# Antibody substitutions against an HTH Crp-type domain

Target sequence: MIALLEDVTFSAIDTRLSKVLLAEESGIITLTHQELATKLGSAREVISRHLKRFEAYGWVSLNRGTVTLLDTEALGKIADKH

Starting antibody Fv: VH: QVQLVQSGAEVKKPGSSVKVSCKASGGSIGGLPISWVRQAPGQGLEWMGWIMPEIGLENYAQKFQGRVIITADESSNTAYMELNSLKSEDTAVYYCAKNELMEDIGDEDTFTIVLYIWGQGTMVTVSS VL: DIVLTQTPLSLPVSLGDQASISCRSSQSLLHSNANNYIHWYLQKPGQSPKLLIYKVSIRLSGVPDRFSGSGSGTDFTLKISRVEAEDLGVYFCSQQGPNQRWTFGAGTKLELK

A model of the two together, with the target as the first chain:
Amino acid sequence: MIALLEDVTFSAIDTRLSKVLLAEESGIITLTHQELATKLGSAREVISRHLKRFEAYGWVSLNRGTVTLLDTEALGKIADKH
Amino acid sequence: QVQLVQSGAEVKKPGSSVKVSCKASGGSIGGLPISWVRQAPGQGLEWMGWIMPEIGLENYAQKFQGRVIITADESSNTAYMELNSLKSEDTAVYYCAKNELMEDIGDEDTFTIVLYIWGQGTMVTVSS
Amino acid sequence: DIVLTQTPLSLPVSLGDQASISCRSSQSLLHSNANNYIHWYLQKPGQSPKLLIYKVSIRLSGVPDRFSGSGSGTDFTLKISRVEAEDLGVYFCSQQGPNQRWTFGAGTKLELK
Repeated sequence: MIALLEDVTFSAIDTRLSKVLLAEESGIITLTHQELATKLGSAREVISRHLKRFEAYGWVSLNRGTVTLLDTEALGKIADKH
Repeated sequence: QVQLVQSGAEVKKPGSSVKVSCKASGGSIGGLPISWVRQAPGQGLEWMGWIMPEIGLENYAQKFQGRVIITADESSNTAYMELNSLKSEDTAVYYCAKNELMEDIGDEDTFTIVLYIWGQGTMVTVSS
Repeated sequence: DIVLTQTPLSLPVSLGDQASISCRSSQSLLHSNANNYIHWYLQKPGQSPKLLIYKVSIRLSGVPDRFSGSGSGTDFTLKISRVEAEDLGVYFCSQQGPNQRWTFGAGTKLELK
């Protein structure tokens, strides 16, 4: 069964997540999804879904224990959305 | 469900420009990209570019870089494609298509982006 | 950009035949997560393209199970086990890579003999 996501906008979680990711100057974030969730006051499952969405866009690469930034311009635009 | 309705057919002279509109209803043009794809008569599909209206991010096919301008107006829920310096080979049907995020229920590979919702197409004819 | 090469360009059939359409990519489409992001569309005359199958083999709701997709890496196939009149039209494969830059195969016209 295919789930089409009708309400696909960037939320406050996306903005805050983007800011946290961009704060790492190396572009390699060695925080787990749980650690990111704790930092953002959210559940791990929520952060994992937002990160996987960013991966689908090609903005990050997800590997075990790391998030690698691939498109900081795009993430910056999300971080500046208010 | 989102529907995309495009502006009507256009006849243009070489060297002029065309601007095709794509109005969304039943949902927002939102954060997912709106792509433009054209199809010359009897030919295949050719992706031109997209815009992600909510954050203003754009991407263009190299062939059209410098000639195509894709814009959006969130207040009117409408995307636009403007193609400049028209030539006869630009005669085509121009489609807008909304990228959609697909998720399989129970699949841990989370999201796939596809061109799922398409407008009806706008015929642009370029002739002297 | 990634080039998708479809064969054949024209596929004449009789109703009830099996049909097989090939799509070959100029670069591997195999992602590190083991998925291949290649999709199949059908365009009937005078209509917009309609997505049938995404991510190699996943059928959209309402797409009959006589349609199946397979492949990995550079070689992908769409099969129709028993062609019906409603299946006639032009089939396109497509991909968008990790950077959302879409390309399409040239199309395969499925038509009656």

The target comes from a gammaproteobacterial HTH Crp-type domain-containing protein. The starting antibody covers a hydrophobic patch formed by Val8, Phe10, Tyr57, Trp59 and Ile78, bordered by the basic residues Arg49, Lys52, Arg53, Lys77 and Lys81.

Antibody residues carry H: or L: for the heavy or light chain and are numbered sequentially along each chain; target residues have no prefix. Each candidate is built on, and compared with, the best design so far, called the template. All structures and binding outcomes here come from computer modelling, not from measurement.

## H:Leu57Asn/L:Tyr54Phe

H:Leu57, in CDR-H2, rests against Trp59, Ala74 and Lys77, while the framework residue L:Tyr54 grazes Ile2. Predicted binding is far weaker, and the template stays. The candidate cannot be placed reliably on the target, so its contacts are unknown. Polar asparagine may suit leucine's largely nonpolar surroundings poorly.

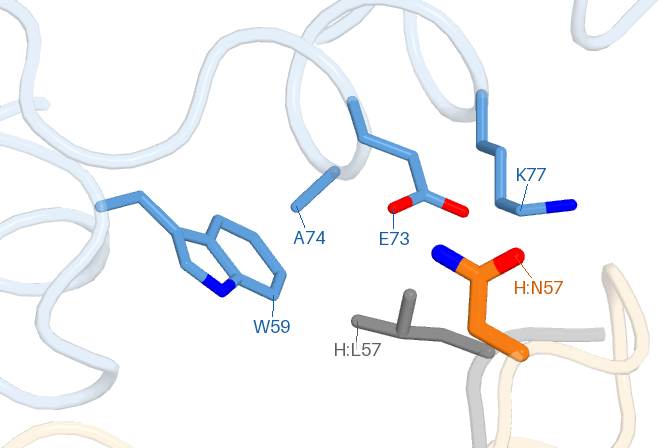
H:Leu57Asn is overlaid on the template's pose near Trp59, Ala74 and Lys77, with the old side chain gray, the new one orange and target residues blue. Each close-up shows one of several predicted models, with close polar atoms joined by dashes; the discussion ignores those that don't recur across predictions.

## H:Gly56Asp

H:Gly56, also in CDR-H2, makes only glancing contact with Lys77. The modelled interaction gets stronger, and this candidate becomes the template. The backbone of H:Asp56 now hydrogen-bonds to Lys77, and a negative charge plausibly complements this basic edge of the site.

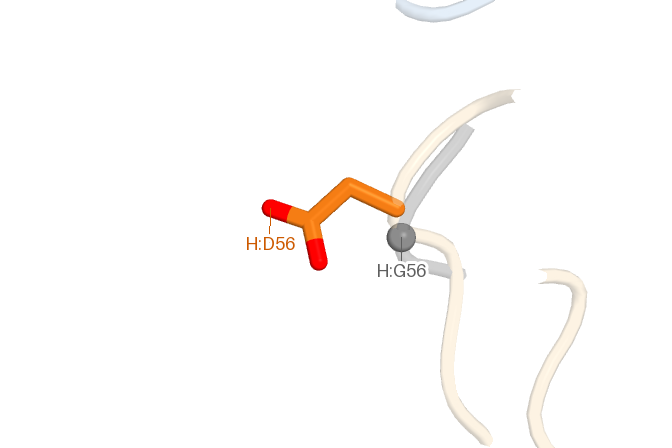
H:Gly56Asp is shown with no target residue close enough to be drawn.

## H:Leu57Lys/H:Ile105Phe

In the new template, H:Leu57 lies against Ala74 and Lys77, and H:Ile105 of CDR-H3 against Ile2. This pair is predicted to diminish binding sharply and is dropped. No dependable binding pose emerges. A lysine beside Lys77 could be repelled, though the bulkier phenylalanine may also contribute.

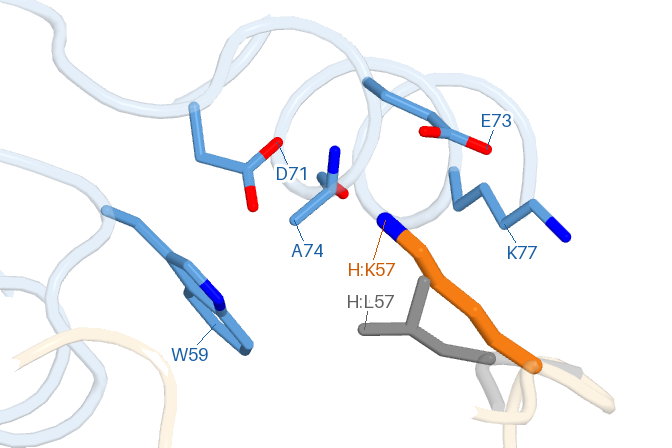
H:Leu57Lys is overlaid on the template's pose near Trp59, Glu73, Ala74 and Lys77.

## H:Leu57Trp/L:His31Leu

H:Leu57 again starts against Ala74 and Lys77; L:His31, in CDR-L1, brushes Glu55. The modelled interface deteriorates, so the template is retained. Tryptophan reaches Trp59 and Glu73 as well, while L:Leu31 makes no lasting contact. The hydrogen bonds from H:Asp56 to Lys77 and from L:Pro98 to Gly58 disappear, suggesting that the large ring may displace its neighbors.

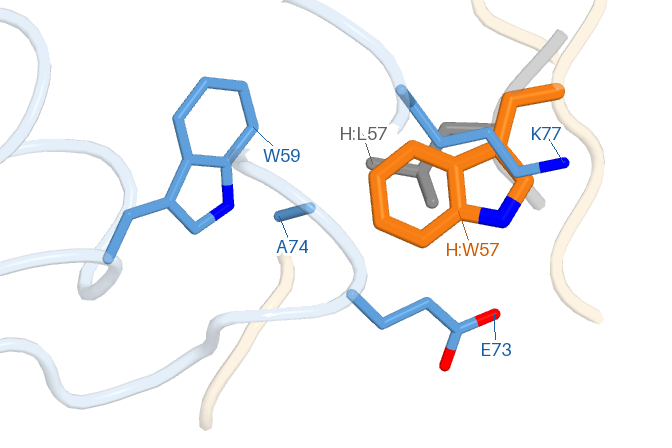
H:Leu57Trp is shown with Trp59, Glu73, Ala74 and Lys77.

## H:Leu57Ala/L:Tyr54Phe

Here the leucine covering Ala74 and Lys77 is shortened, and L:Tyr54, now without a consistent target contact, loses its hydroxyl. The candidate is predicted to bind much worse and is set aside. Alanine scarcely reaches Lys77, and the H:Glu54 salt bridge to Lys81 is lost, although L:Ser32 gains a hydrogen bond to Asn63. Leucine's size and nonpolar character seem to fit best, but every replacement comes with a second substitution.

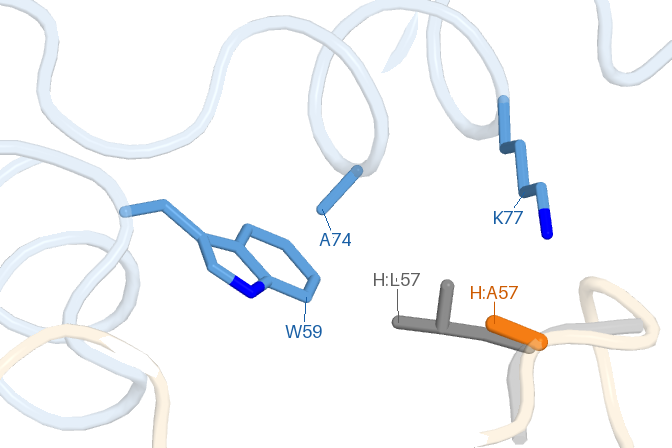
H:Leu57Ala is shown with Trp59, Ala74 and Lys77.

## H:Ile113Asn

H:Ile113, in CDR-H3, leans on Ala56 and Tyr57. Predicted binding is essentially unchanged, and isoleucine stays. Asparagine only skims those residues, but H:Leu101 gains contact with Tyr57, which may compensate.

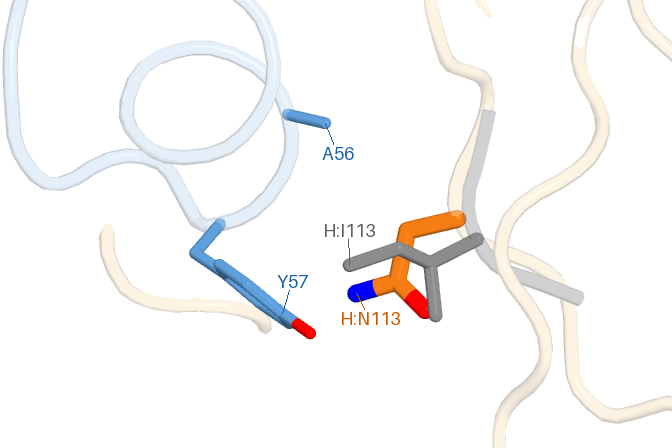
H:Ile113Asn is shown with Ala56 and Tyr57.

## H:Asp109Glu/H:Tyr116Arg

In CDR-H3, H:Asp109 contacts Lys52 and H:Tyr116 contacts Leu5. The modelled interaction holds level, leaving the template in place. Glutamate is only loosely in touch with Lys52, and arginine finds no stable partner, so neither original contact appears essential.

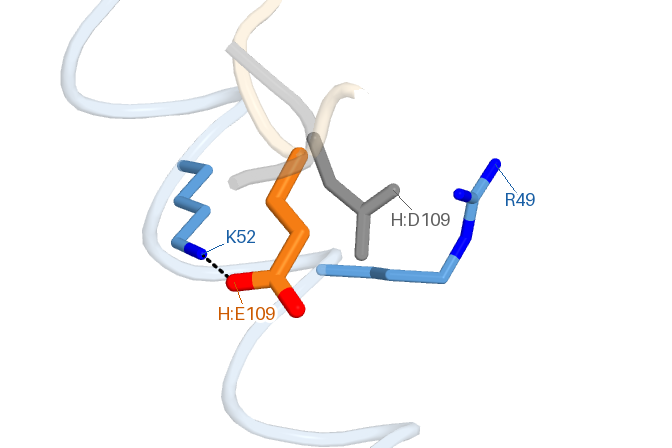
H:Asp109Glu is shown with Arg49 and Lys52.

## H:Met52Phe/L:Gln100Met

H:Met52, in CDR-H2, sits against Phe10, Tyr57 and Trp59. L:Gln100, in CDR-L3, touches Tyr57 and hydrogen-bonds to the Ala56 backbone. The modelled interface improves, and both substitutions are carried forward.

H:Phe52 keeps the same aromatic partners. L:Met100 lies against Tyr57 and Trp59 and forms a backbone-to-backbone hydrogen bond with Tyr57. A rigid ring and a flexible nonpolar chain probably cover this aromatic cluster more fully, though their contributions cannot be separated.

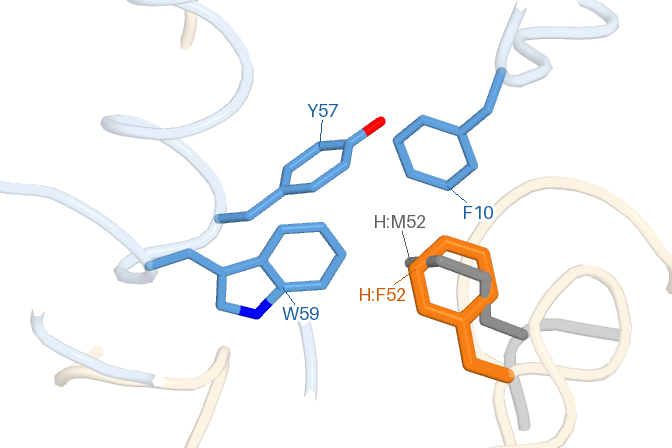
H:Met52Phe is shown with Phe10, Tyr57 and Trp59.

## H:Leu32Ile/H:Leu101Ile

H:Leu32, in CDR-H1, touches Tyr57. H:Leu101, in CDR-H3, contacts Leu5, Val8 and Arg53, and its backbone hydrogen-bonds to that of Leu5. Predicted binding is weaker, so both leucines remain. H:Ile32 shifts to Val8, while H:Ile101 keeps the hydrogen bond but trades Arg53 for Tyr57. Hydrophobicity is similar, so branching closer to the backbone may be the poorer fit at one or both positions.

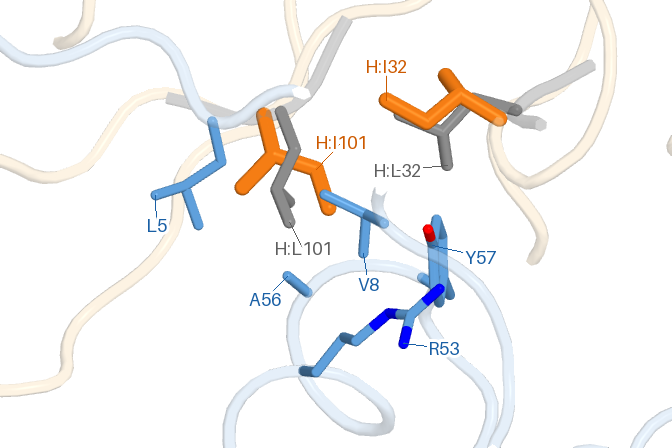
H:Leu101Ile and H:Leu32Ile are shown with Leu5, Val8, Arg53 and Tyr57.

## H:Gly31Asn/L:Asn99Arg

H:Gly31, in CDR-H1, grazes Val8, and L:Asn99, in CDR-L3, touches and hydrogen-bonds to Asp71. Together the substitutions are predicted to boost binding, and they enter the template. H:Asn31 hydrogen-bonds to the Glu6 backbone. L:Arg99 lies against Asp71 and makes a backbone-to-backbone hydrogen bond with Gly58. These bonds may help, as may a positive charge near Asp71, although no salt bridge appears.

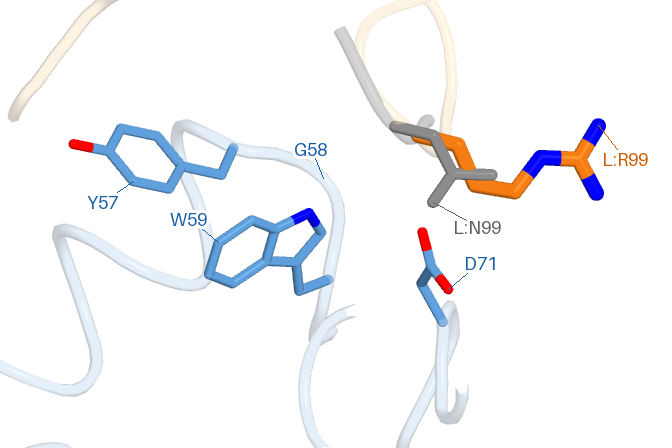
L:Asn99Arg is shown with Tyr57, Gly58, Trp59 and Asp71.

## H:Ile105Glu/H:Phe111Ile

H:Ile105 pairs its backbone with that of Met1, while H:Phe111, further along CDR-H3, spans Leu5, Arg49, Lys52 and Arg53. The candidate is predicted to bind about as well and is not adopted. H:Glu105 preserves the hydrogen bond, which needs no particular side chain. H:Ile111 exchanges Arg49 for Ala56, suggesting that a ring is optional here.

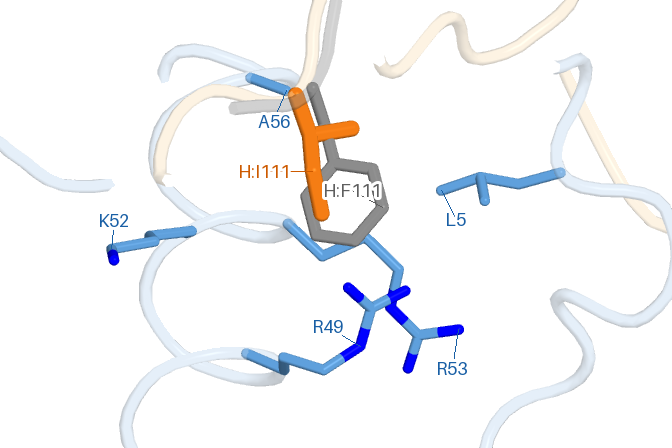
H:Phe111Ile is shown with Leu5, Arg49, Lys52, Arg53 and Ala56.

## H:Asn31Ile/H:Glu108Leu

H:Asn31 hydrogen-bonds to the Glu6 backbone, and the backbone of H:Glu108, in CDR-H3, hydrogen-bonds to Lys52. The modelled interface neither improves nor deteriorates appreciably, so the template stands. Both bonds vanish and H:Leu108 hardly meets Lys52, but H:Ile31 settles against Val8 and Thr9. Nonpolar contact may offset the lost bonds.

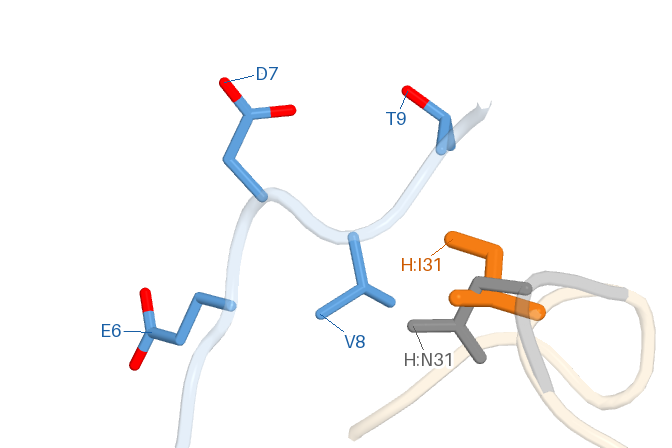
H:Asn31Ile is shown with Glu6, Asp7, Val8 and Thr9.

## H:Phe111Gln/L:Pro98Ser

H:Phe111 covers Leu5, Arg49, Lys52 and Arg53, whereas L:Pro98, in CDR-L3, only brushes Gly58. Predicted binding hardly moves, and neither substitution is kept. Glutamine retains Leu5 and Arg53, serine stays marginal, and the H:Glu108 backbone gains a hydrogen bond to Arg49. This charged flank seems to accept a polar side chain too.

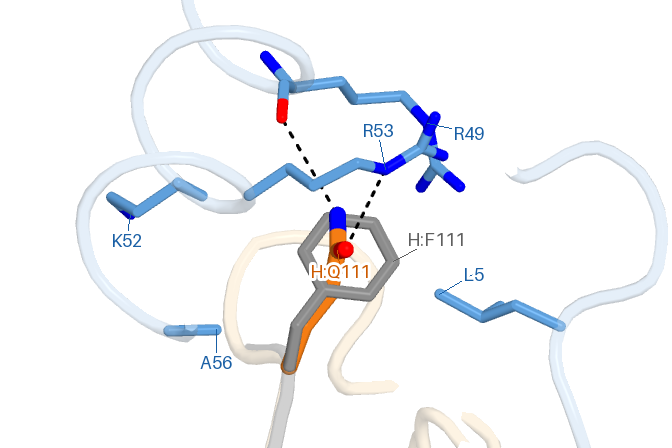
H:Phe111Gln is shown with Leu5, Arg49, Lys52 and Arg53.

## H:Phe111Val/L:Arg99Asp

The same phenylalanine is replaced along with L:Arg99, which touches Asp71 and hydrogen-bonds to Gly58. The modelled interaction gets weaker, and the template is unchanged. Valine reaches Leu5 and Ala56 but none of the basic residues. L:Asp99 loses the Gly58 bond and brings a negative charge close to Asp71. Repulsion is a likely cause, though valine may also be too short.

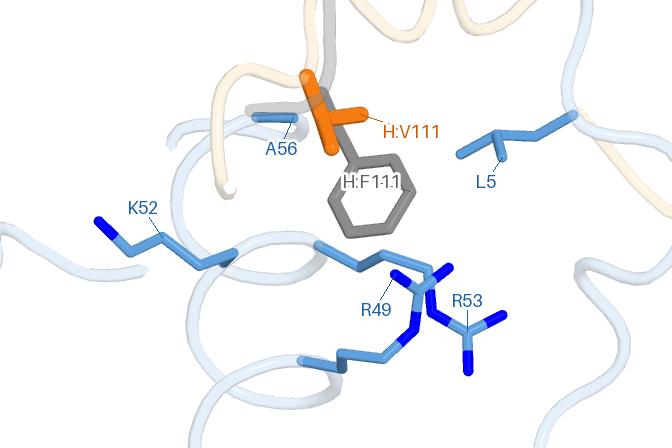
H:Phe111Val is shown with Leu5, Arg49, Lys52, Arg53 and Ala56.

## H:Glu100Val/H:Met102Ile

Both H:Glu100 and H:Met102, in CDR-H3, contact Leu4 on the target's N-terminal strand. Predicted binding is stronger, making this candidate the template. H:Ile102 stays on Leu4, while H:Val100 meets Glu6. The framework residue H:Val2 gains a backbone hydrogen bond to Glu6, and H:Asn31 reaches Asp7.

Removing a negative charge near Glu6 and Asp7 may let this stretch settle against the antibody. Valine and isoleucine also favor extended backbones, which could support pairing with the strand.

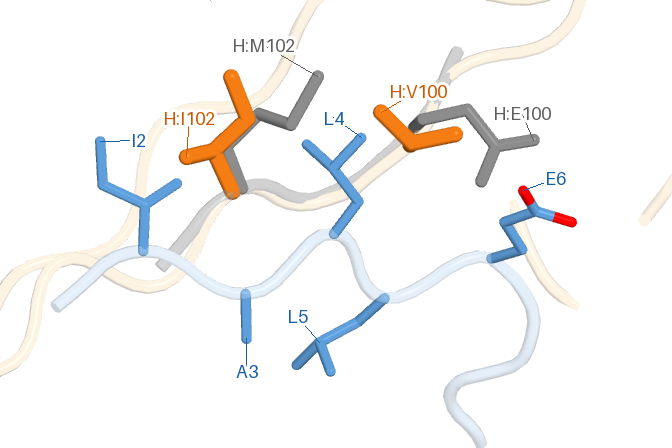
H:Met102Ile and H:Glu100Val are shown with target residues Ile2 through Glu6.

## L:Arg99Tyr

L:Arg99 still lies against Asp71, with its backbone bonded to Gly58. The modelled interaction is about as strong as before, and arginine stays. Tyrosine keeps the Asp71 contact and hydrogen-bonds to the Leu70 backbone, while light-chain bonds to Leu62 and Ala56 are lost. A positive charge therefore seems unnecessary here.

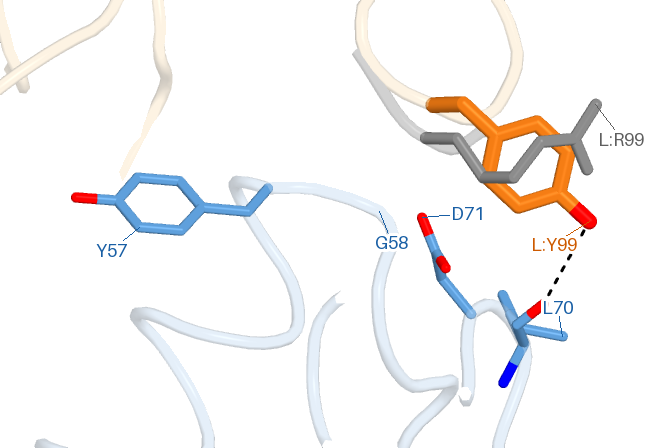
L:Arg99Tyr is shown with Tyr57, Gly58, Leu70 and Asp71.

## H:Tyr116Leu/H:Ile117Arg

At the end of CDR-H3, H:Tyr116 touches Leu4 and H:Ile117 touches Glu6. The pair is predicted to leave binding much the same and is not carried forward. Leucine maintains the Leu4 contact, and arginine forms a salt bridge with Glu6. However, H:Lys98 loses its hydrogen bond to the Glu6 backbone, perhaps cancelling the gain.

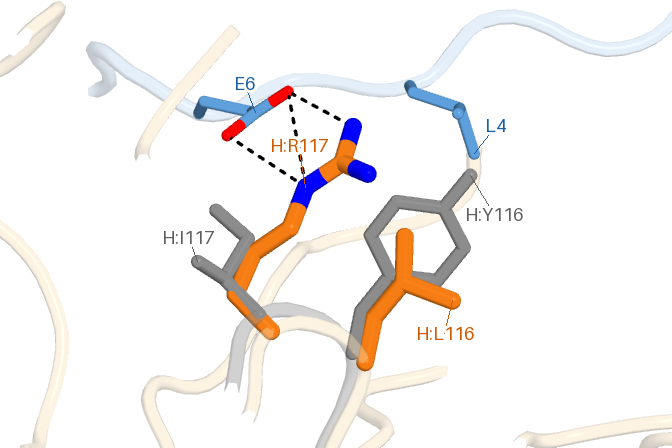
H:Ile117Arg and H:Tyr116Leu are shown with Leu4 and Glu6.

## H:Leu101Pro/H:Asp104Gln

H:Leu101 contacts Leu5, Val8 and Arg53 and pairs with the Leu5 backbone; H:Asp104 skims Met1 and Ile2. The modelled interface deteriorates markedly, and the candidate is discarded. Proline keeps the Leu5 contact and hydrogen bond but loses Val8 and Arg53, while glutamine remains peripheral. H:Val2 and H:Asp109 also lose their bonds to Glu6 and Lys52. As with isoleucine, leucine's reach seems to be missed, and proline may additionally distort the loop.

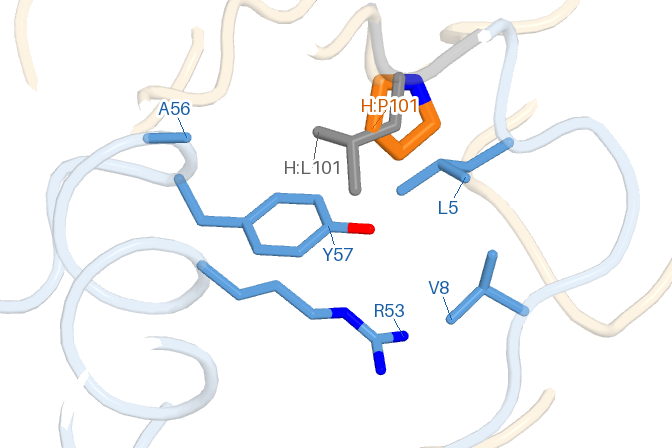
H:Leu101Pro is shown with Leu5, Val8, Arg53 and Tyr57.

## The resulting design

The best design combines H:Gly31Asn/H:Met52Phe/H:Gly56Asp/H:Glu100Val/H:Met102Ile with L:Asn99Arg/L:Gln100Met. It is predicted to bind far better than the starting antibody, and its interface is modelled with confidence.

Final sequence: VH: QVQLVQSGAEVKKPGSSVKVSCKASGGSIGNLPISWVRQAPGQGLEWMGWIFPEIDLENYAQKFQGRVIITADESSNTAYMELNSLKSEDTAVYYCAKNVLIEDIGDEDTFTIVLYIWGQGTMVTVSS VL: DIVLTQTPLSLPVSLGDQASISCRSSQSLLHSNANNYIHWYLQKPGQSPKLLIYKVSIRLSGVPDRFSGSGSGTDFTLKISRVEAEDLGVYFCSQQGPRMRWTFGAGTKLELK

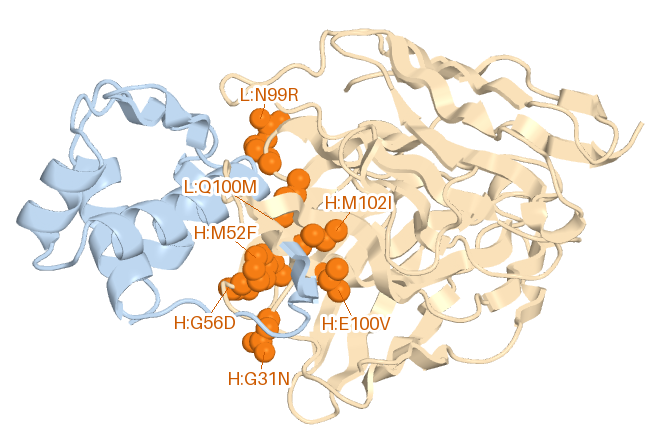
The final complex shows the target in pale blue, the antibody in pale orange and side chains that differ from the start as orange spheres.

## What the predictions favor

The predictions favor nonpolar cover for Phe10, Tyr57 and Trp59, supplied by H:Phe52, H:Ile55, H:Leu32 and L:Met100. Beside it, the helix bearing Ala74 and Lys77 appears to prefer a medium-sized hydrophobic residue, H:Leu57.

The N-terminal strand offers backbone hydrogen bonds, with Met1, Ala3 and Leu5 pairing with H:Ile105, H:Glu103 and H:Leu101. Aliphatic side chains suit H:100 to H:102, especially a leucine at H:101 that reaches Val8 and Arg53.

Around the rim, acidic residues complement the lysines and arginines. In the final model, H:Glu54, H:Asp56 and H:Glu103 form salt bridges with Lys81, Lys77 and Arg49, respectively. Near Asp71, arginine and tyrosine serve about equally at L:99, and H:31, H:111 and H:113 each tolerate polar or nonpolar options.

The changes to avoid, all inferred from paired substitutions, are a tiny, polar, positive or oversized residue at H:57, proline at H:101, isoleucine at both H:32 and H:101, and negative charge near Asp71 or Glu6.